# A helical minibinder against a DUF951 protein

Let's begin with a tryptophan, the only one in our target sequence. It sits on a strand of a DUF951 domain-containing protein from Veillonella, in a site made of several strands, a short stretch of helix, and loops bearing histidine, proline and cysteine. Facing it is a minibinder of 82 residues. Every structure and binding effect you meet here is inferred by computation, and none is measured.

Here is the target: MAFVRYYVGDVVKMKKSHPCGSAEWEVKRIGTDFTIVCRGCGHQVMLSRSKFEKAVKKIVIRSAEAEAAEAAKKEAASQAKVAAQADVSVSSPANTAGGDTVD

And here is the starting binder: SEREVQRILNMVHMKVMHEKLSIRQLRNLIRILERARREVRRLLREPGVSEEERRRFYRYLGVIRAYLRALRRMLREAIRNQ

Here is the predicted structure of the unmutated complex.
Amino acid sequence: MAFVRYYVGDVVKMKKSHPCGSAEWEVKRIGTDFTIVCRGCGHQVMLSRSKFEKAVKKIVIRSAEAEAAEAAKKEAASQAKVAAQADVSVSSPANTAGGDTVD
Amino acid sequence: SEREVQRILNMVHMKVMHEKLSIRQLRNLIRILERARREVRRLLREPGVSEEERRRFYRYLGVIRAYLRALRRMLREAIRNQ
């Protein structure tokens, strides 16, 4: 099973077209169910995650939220690496400043 | 009520997208959507309808129109192939 994380604002292409002629749907809300909106006519539908995932062919547009979540994850990982490095190389000033002696 | 319109439209979506529909079922769905359209028109006539509500109600009318067009086409085809 491929695991795909969906975000509000993602646009997906569905396997089957809506009667309006569009197959593209925007994710508007994720909770117990998905709320999605057809980009062709604005129809809003609620369906289970499993029905949504079965109907999706691919993600065609990633939301700004999805991009921000990935950026935040990358920044947190980078910050953890920098913090570990700072513990070795550069001390916080002055916690035990006892007159800058070479210990 | 607006909530009942939403439930009808979700049900029609699922039937149209996921089921094979008989002539009787197609006629029934058309009747249900025509009633839903009357209910949306009634909601638009209520005093104090906000601009947000009005936009939402006009969207429901557009969606109902798209489904009626699709269902009527399907019904004509089913009758022709009888």

The binder's first helix lies across that tryptophan, Trp25, and the target strand running through His43, Val45 and Leu47. Its third helix covers the target's His18, Pro19 and Gly42. We compare each variant with its parent, meaning the best design up to that point.

## The first helix and the surface around the tryptophan

We start by changing the binder's histidine 13 to phenylalanine. In the parent, this first-helix histidine rests against the target's Trp25 and Val45. Predicted affinity for the variant goes up. Phe13 keeps the same partners, and the binder's Met14 gains a contact with target Lys51. A nonpolar ring probably suits this greasy surface better than a polar one. This becomes our parent.

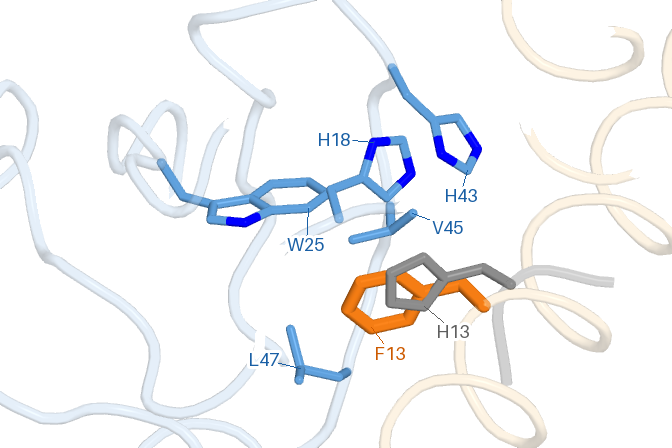
Binder histidine 13 (gray) to phenylalanine (orange), with the target's His18, Trp25, His43, Val45 and Leu47 in blue. The close-ups each come from a single predicted structure, whose polar contacts are dashed; a bond that most other predictions lack is treated as absent in the text.

In the loop after that helix, we change glutamate 19 to glutamine. The glutamate only grazes the target's Lys16. Relative to the parent, this makes an equivalent binder in the prediction. Glutamine is just as loosely engaged, which suggests that the negative charge contributes little. We keep glutamate.

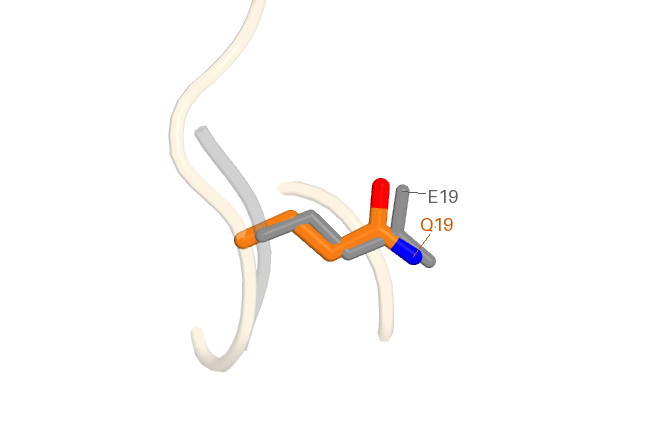
Binder glutamate 19 to glutamine, with no target residue near enough to draw.

Back on the helix, consider methionine 17 to tryptophan. The methionine lies along the target's loop at Lys16, Ser17 and His18. The computed consequence is weakened binding. Trp17 touches Lys16 and makes a backbone hydrogen bond to it, while the binder's Phe13 picks up target His18, but position 17 loses both Ser17 and His18. A flexible chain may follow this loop better than a rigid ring, and methionine stays.

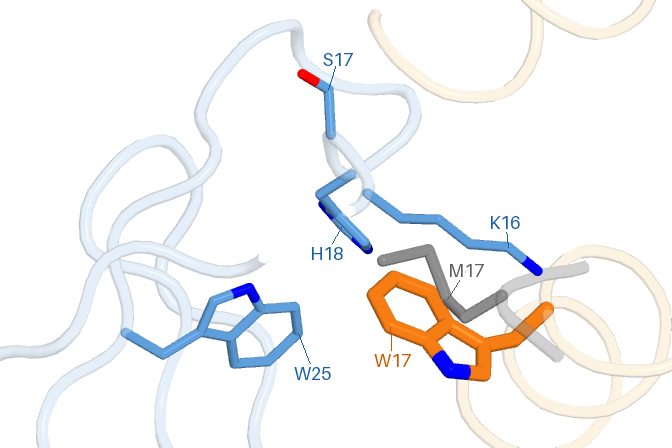
Binder methionine 17 to tryptophan, beside the target's Lys16, Ser17, His18 and Trp25.

Next door, we change the binder's histidine 18 to phenylalanine. This histidine hardly reaches the target's Leu47, Lys51 and Ala55. Upon this change, the complex is predicted to form far more readily. Phe18 settles against all of them, plausibly burying a nonpolar patch formed by the leucine, the alanine and the lysine's hydrocarbon stem. We carry it forward with Phe13.

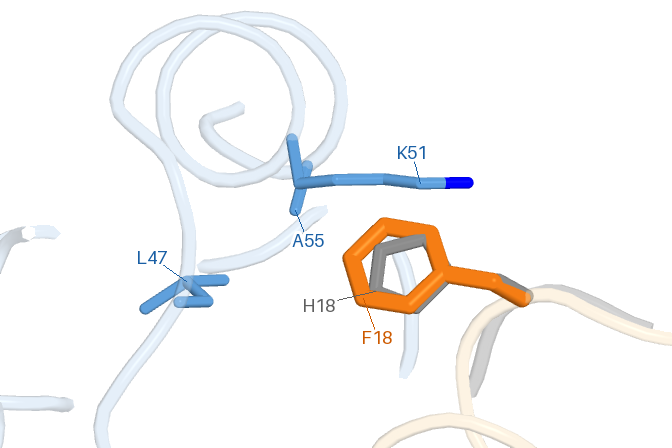
Binder histidine 18 to phenylalanine, with the target's Leu47, Lys51 and Ala55.

## The strand edge and the neighbouring loops

Now we cross to the third helix and change valine 63 to tryptophan. The valine leans on the target's His43. As a result of the change, modelled affinity decreases. Trp63 contacts target Cys41, Gly42 and His43 and hydrogen bonds to the Cys41 backbone. But notice the cost: the binder's Leu9 leaves His43, and its Arg59 leaves Gly42. The big ring seems to disturb its neighbours, so we retain valine.

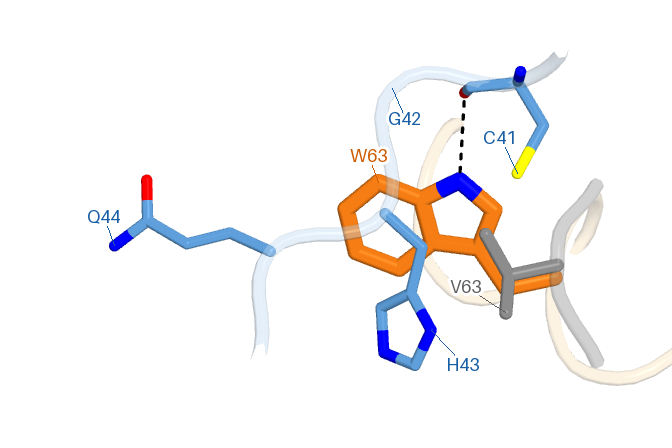
Binder valine 63 to tryptophan, near the target's Cys41, Gly42, His43 and Gln44.

On the first helix, take asparagine 10 to glycine. Asn10 sits against the target's Val45 and hydrogen bonds to the backbone of target Met46. The prediction here is weaker binding than the parent's. Gly10 loses both interactions and merely brushes target His43. Losing the side chain is the likely cause, and glycine also tends to destabilize helices.

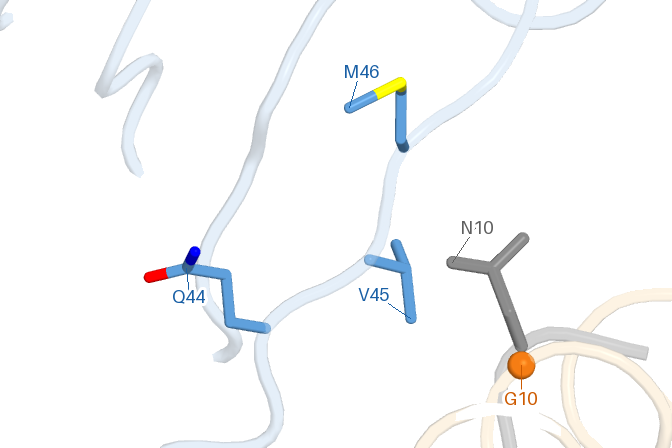
Binder asparagine 10 to glycine, opposite the target's Gln44, Val45 and Met46.

What about asparagine 10 to lysine? We begin again from the parent, with its hold on target Val45 and Met46. Predicted affinity goes down sharply. Lysine still bonds to the Met46 backbone, but the Val45 contact disappears, and the binder's Leu9 comes off target His43. Apparently a hydrogen bond is insufficient when a long, charged side chain supplies it.

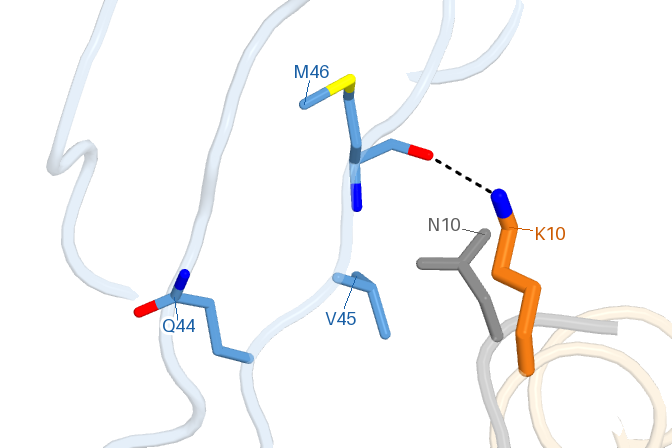
Binder asparagine 10 to lysine, with the target's Gln44, Val45 and Met46.

Then we have asparagine 10 to leucine, replacing the amide that meets target Val45 and Met46 with a hydrocarbon of similar size. Relative to the parent, this is expected to be a far poorer binder. Leucine keeps the Val45 contact, but its side chain cannot hydrogen bond. It may cover a polar backbone group while leaving it without a partner. Asn10 stays.

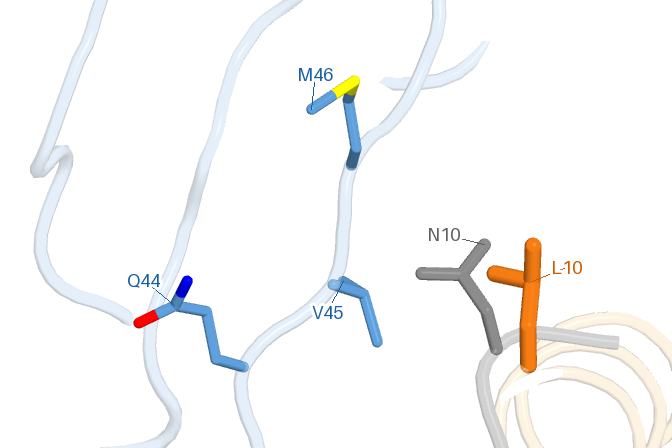
Binder asparagine 10 to leucine, alongside the target's Gln44, Val45 and Met46.

Over on the third helix, we change alanine 70 to arginine. The alanine's methyl group touches the target's Pro19. The predicted consequence is preserved binding. Arginine also touches Pro19, while the binder's Tyr67 loses its hydrogen bond and packing with target His43. The contacts don't explain why that loss is tolerated. With nothing gained, we keep alanine.

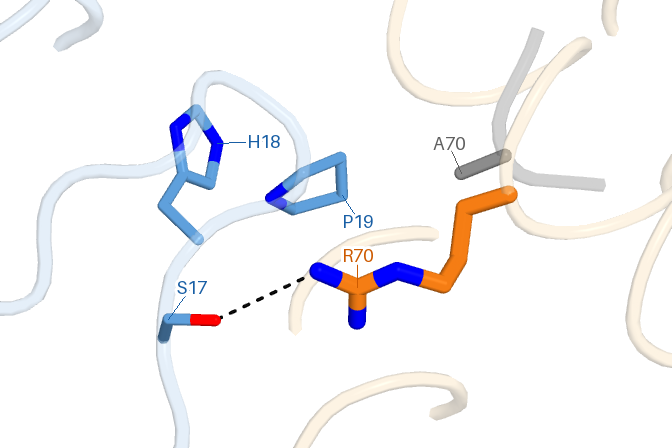
Binder alanine 70 to arginine, by the target's Ser17, His18 and Pro19.

Returning to the residue that holds target Val45 and the Met46 backbone, we change asparagine 10 to tyrosine. Upon this change, the modelled complex forms far less readily. Yet Tyr10 both touches Val45 and bonds to the Met46 backbone, so contacts alone don't account for the drop. Perhaps the ring is too bulky to fit comfortably between helix and strand.

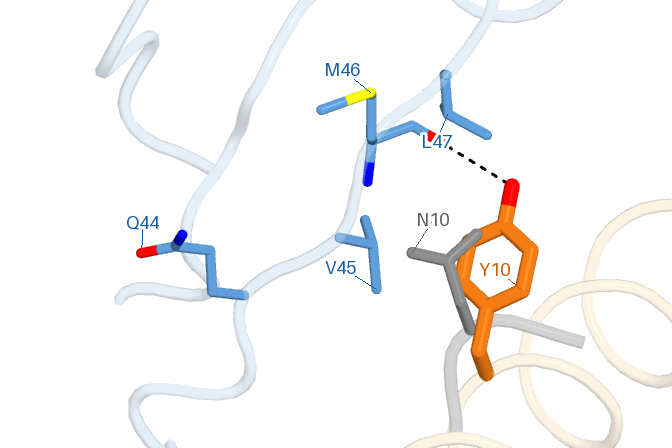
Binder asparagine 10 to tyrosine, with the target's Gln44, Val45, Met46 and Leu47.

Now take asparagine 10 to serine, which puts a shorter polar group where the parent meets target Val45 and Met46. As a result, computed affinity decreases. Serine makes no lasting contact with the target. Its hydroxyl is capable of hydrogen bonding, but probably cannot reach the strand from here.

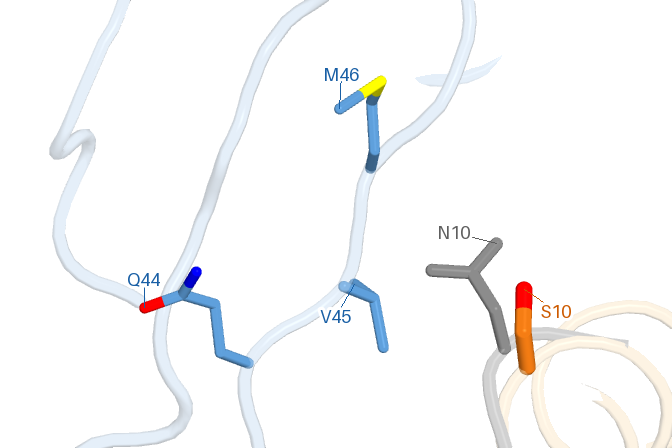
Binder asparagine 10 to serine, across from the target's Gln44, Val45 and Met46.

With asparagine 10 to phenylalanine, a nonpolar ring replaces the amide against target Val45 and Met46. The computed verdict is binding much weaker than the parent's. Phe10 touches Val45, but the hydrogen bond is gone, and the binder's Leu9 loses target His43. Taken together, these variants suggest that the position needs both a polar group and a particular size. The parent keeps its asparagine.

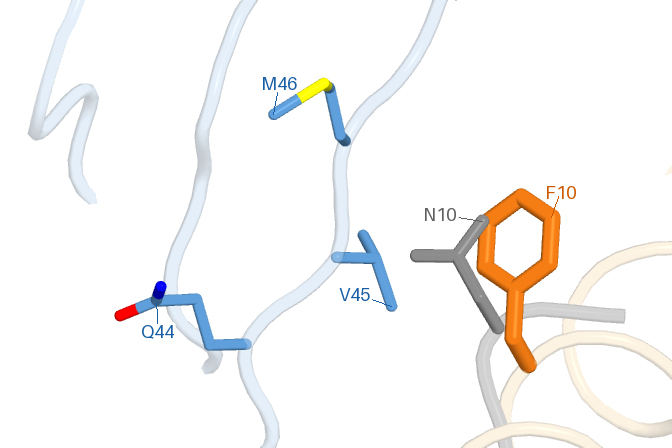
Binder asparagine 10 to phenylalanine, facing the target's Gln44, Val45 and Met46.

## The third helix and its surroundings

Partway along the third helix, we change alanine 66 to leucine. The alanine contacts the target's Cys20. Predicted affinity for this variant goes up. Leu66 keeps Cys20 and extends to target Cys41, on another loop. Cysteine sulfur makes a good packing partner for hydrocarbon, and the longer side chain probably fills space that alanine leaves open. Leu66 joins the two phenylalanines in our parent.

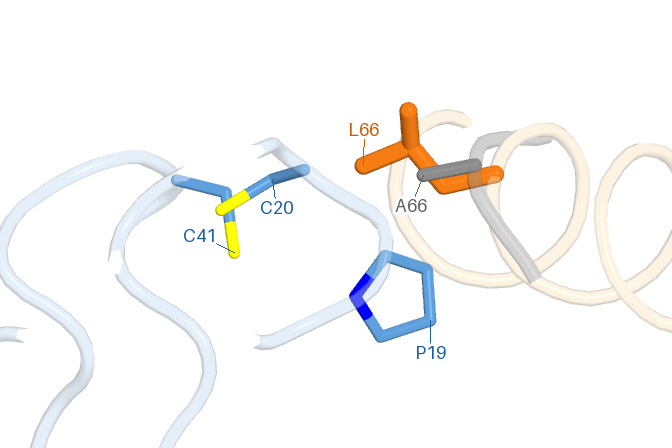
Binder alanine 66 to leucine, with the target's Pro19, Cys20 and Cys41.

On the same helix comes leucine 68 to lysine. This leucine has no persistent contact with the target. Relative to the parent, the change gives a binder predicted to be about as good. Lysine doesn't engage the target either, so the position presumably matters little to the interface. We leave it as leucine.

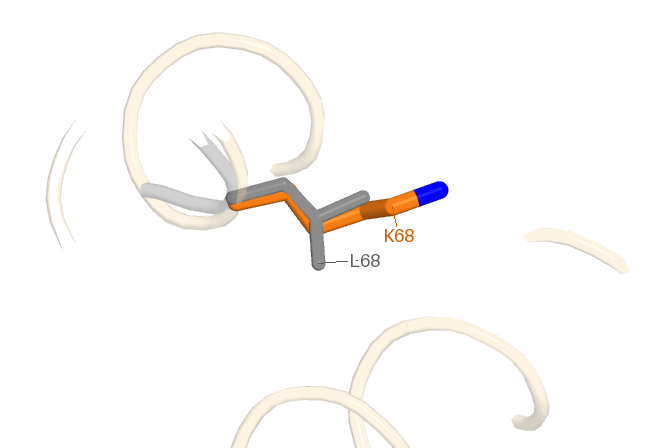
Binder leucine 68 to lysine, with no target residue close enough to appear.

Across on the first helix, we change leucine 9 to phenylalanine. Like Val63 of the third helix, Leu9 rests on the target's His43. The predicted consequence is greatly weakened binding. Phe9 still touches His43, so the contacts offer no explanation. One possibility is that a broad ring crowds the place where the binder's helices meet the target. Leucine remains.

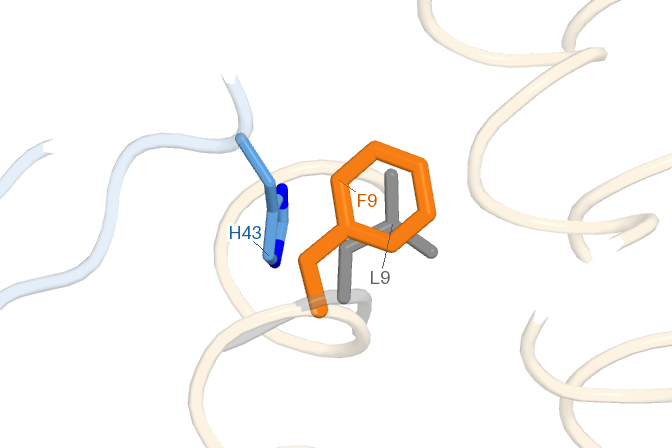
Binder leucine 9 to phenylalanine, next to the target's His43.

Back on the third helix, we change alanine 70 to isoleucine, where the alanine meets target Pro19. Upon this change, the complex is expected to form less readily. Ile70 keeps Pro19, and the binder's Phe13 gains target His18, neither of which explains the decline. Since arginine is tolerated here in an earlier parent, size alone is an unlikely cause. Branching close to the backbone may suit this helical position poorly. We keep alanine.

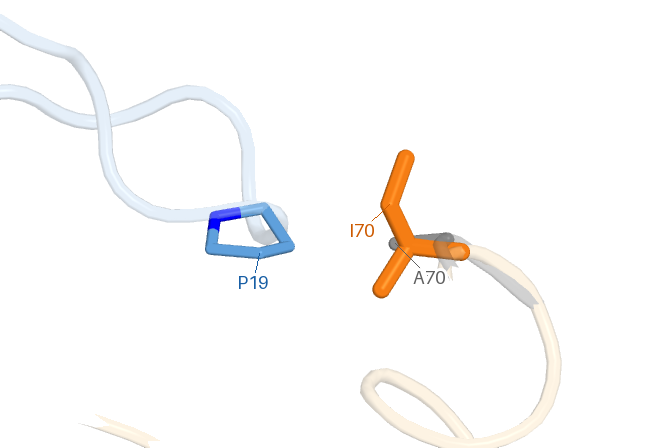
Binder alanine 70 to isoleucine, against the target's Pro19.

## The interface as a whole

The best design overall combines histidine 13 to phenylalanine, histidine 18 to phenylalanine and alanine 66 to leucine. It is predicted to bind far better than the starting design, and its interface is modelled with confidence.

Here is its sequence: SEREVQRILNMVFMKVMFEKLSIRQLRNLIRILERARREVRRLLREPGVSEEERRRFYRYLGVIRLYLRALRRMLREAIRNQ

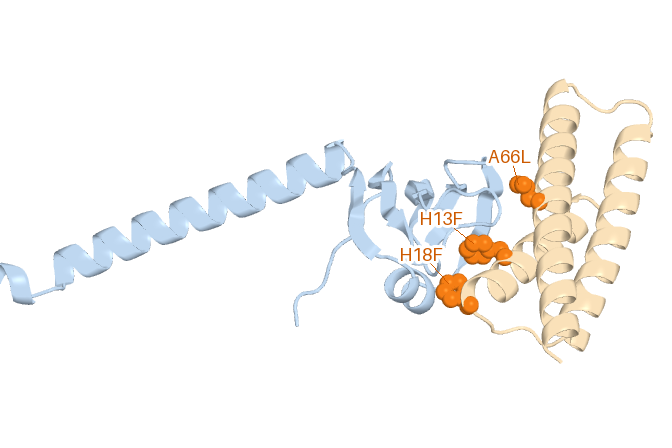
The final complex, with the target in pale blue, the binder in pale orange and the side chains that differ from the start as orange spheres.

So what does this target want? The predictions favor nonpolar side chains on its nonpolar patches: phenylalanine at binder position 13 over target Trp25 and Val45, leucine at 66 against target Cys20 and Cys41, and especially phenylalanine at 18 against target Leu47, Lys51 and Ala55. At the target's Met46 backbone, they favor the binder's Asn10 over every replacement tried.

Around these, they favor keeping the binder's Leu9 and Val63 on target His43, its flexible Met17 along the target's Lys16 loop, and its Ala70 on target Pro19, although arginine is tolerated there. The binder's Tyr67 hydrogen bonds to target His18, but no variant tests its worth, while the charge changes at binder positions 19 and 68 make little predicted difference. What the predictions tell us to avoid is large rings at binder positions 9, 17 and 63, isoleucine at 70, and giving up the asparagine at 10.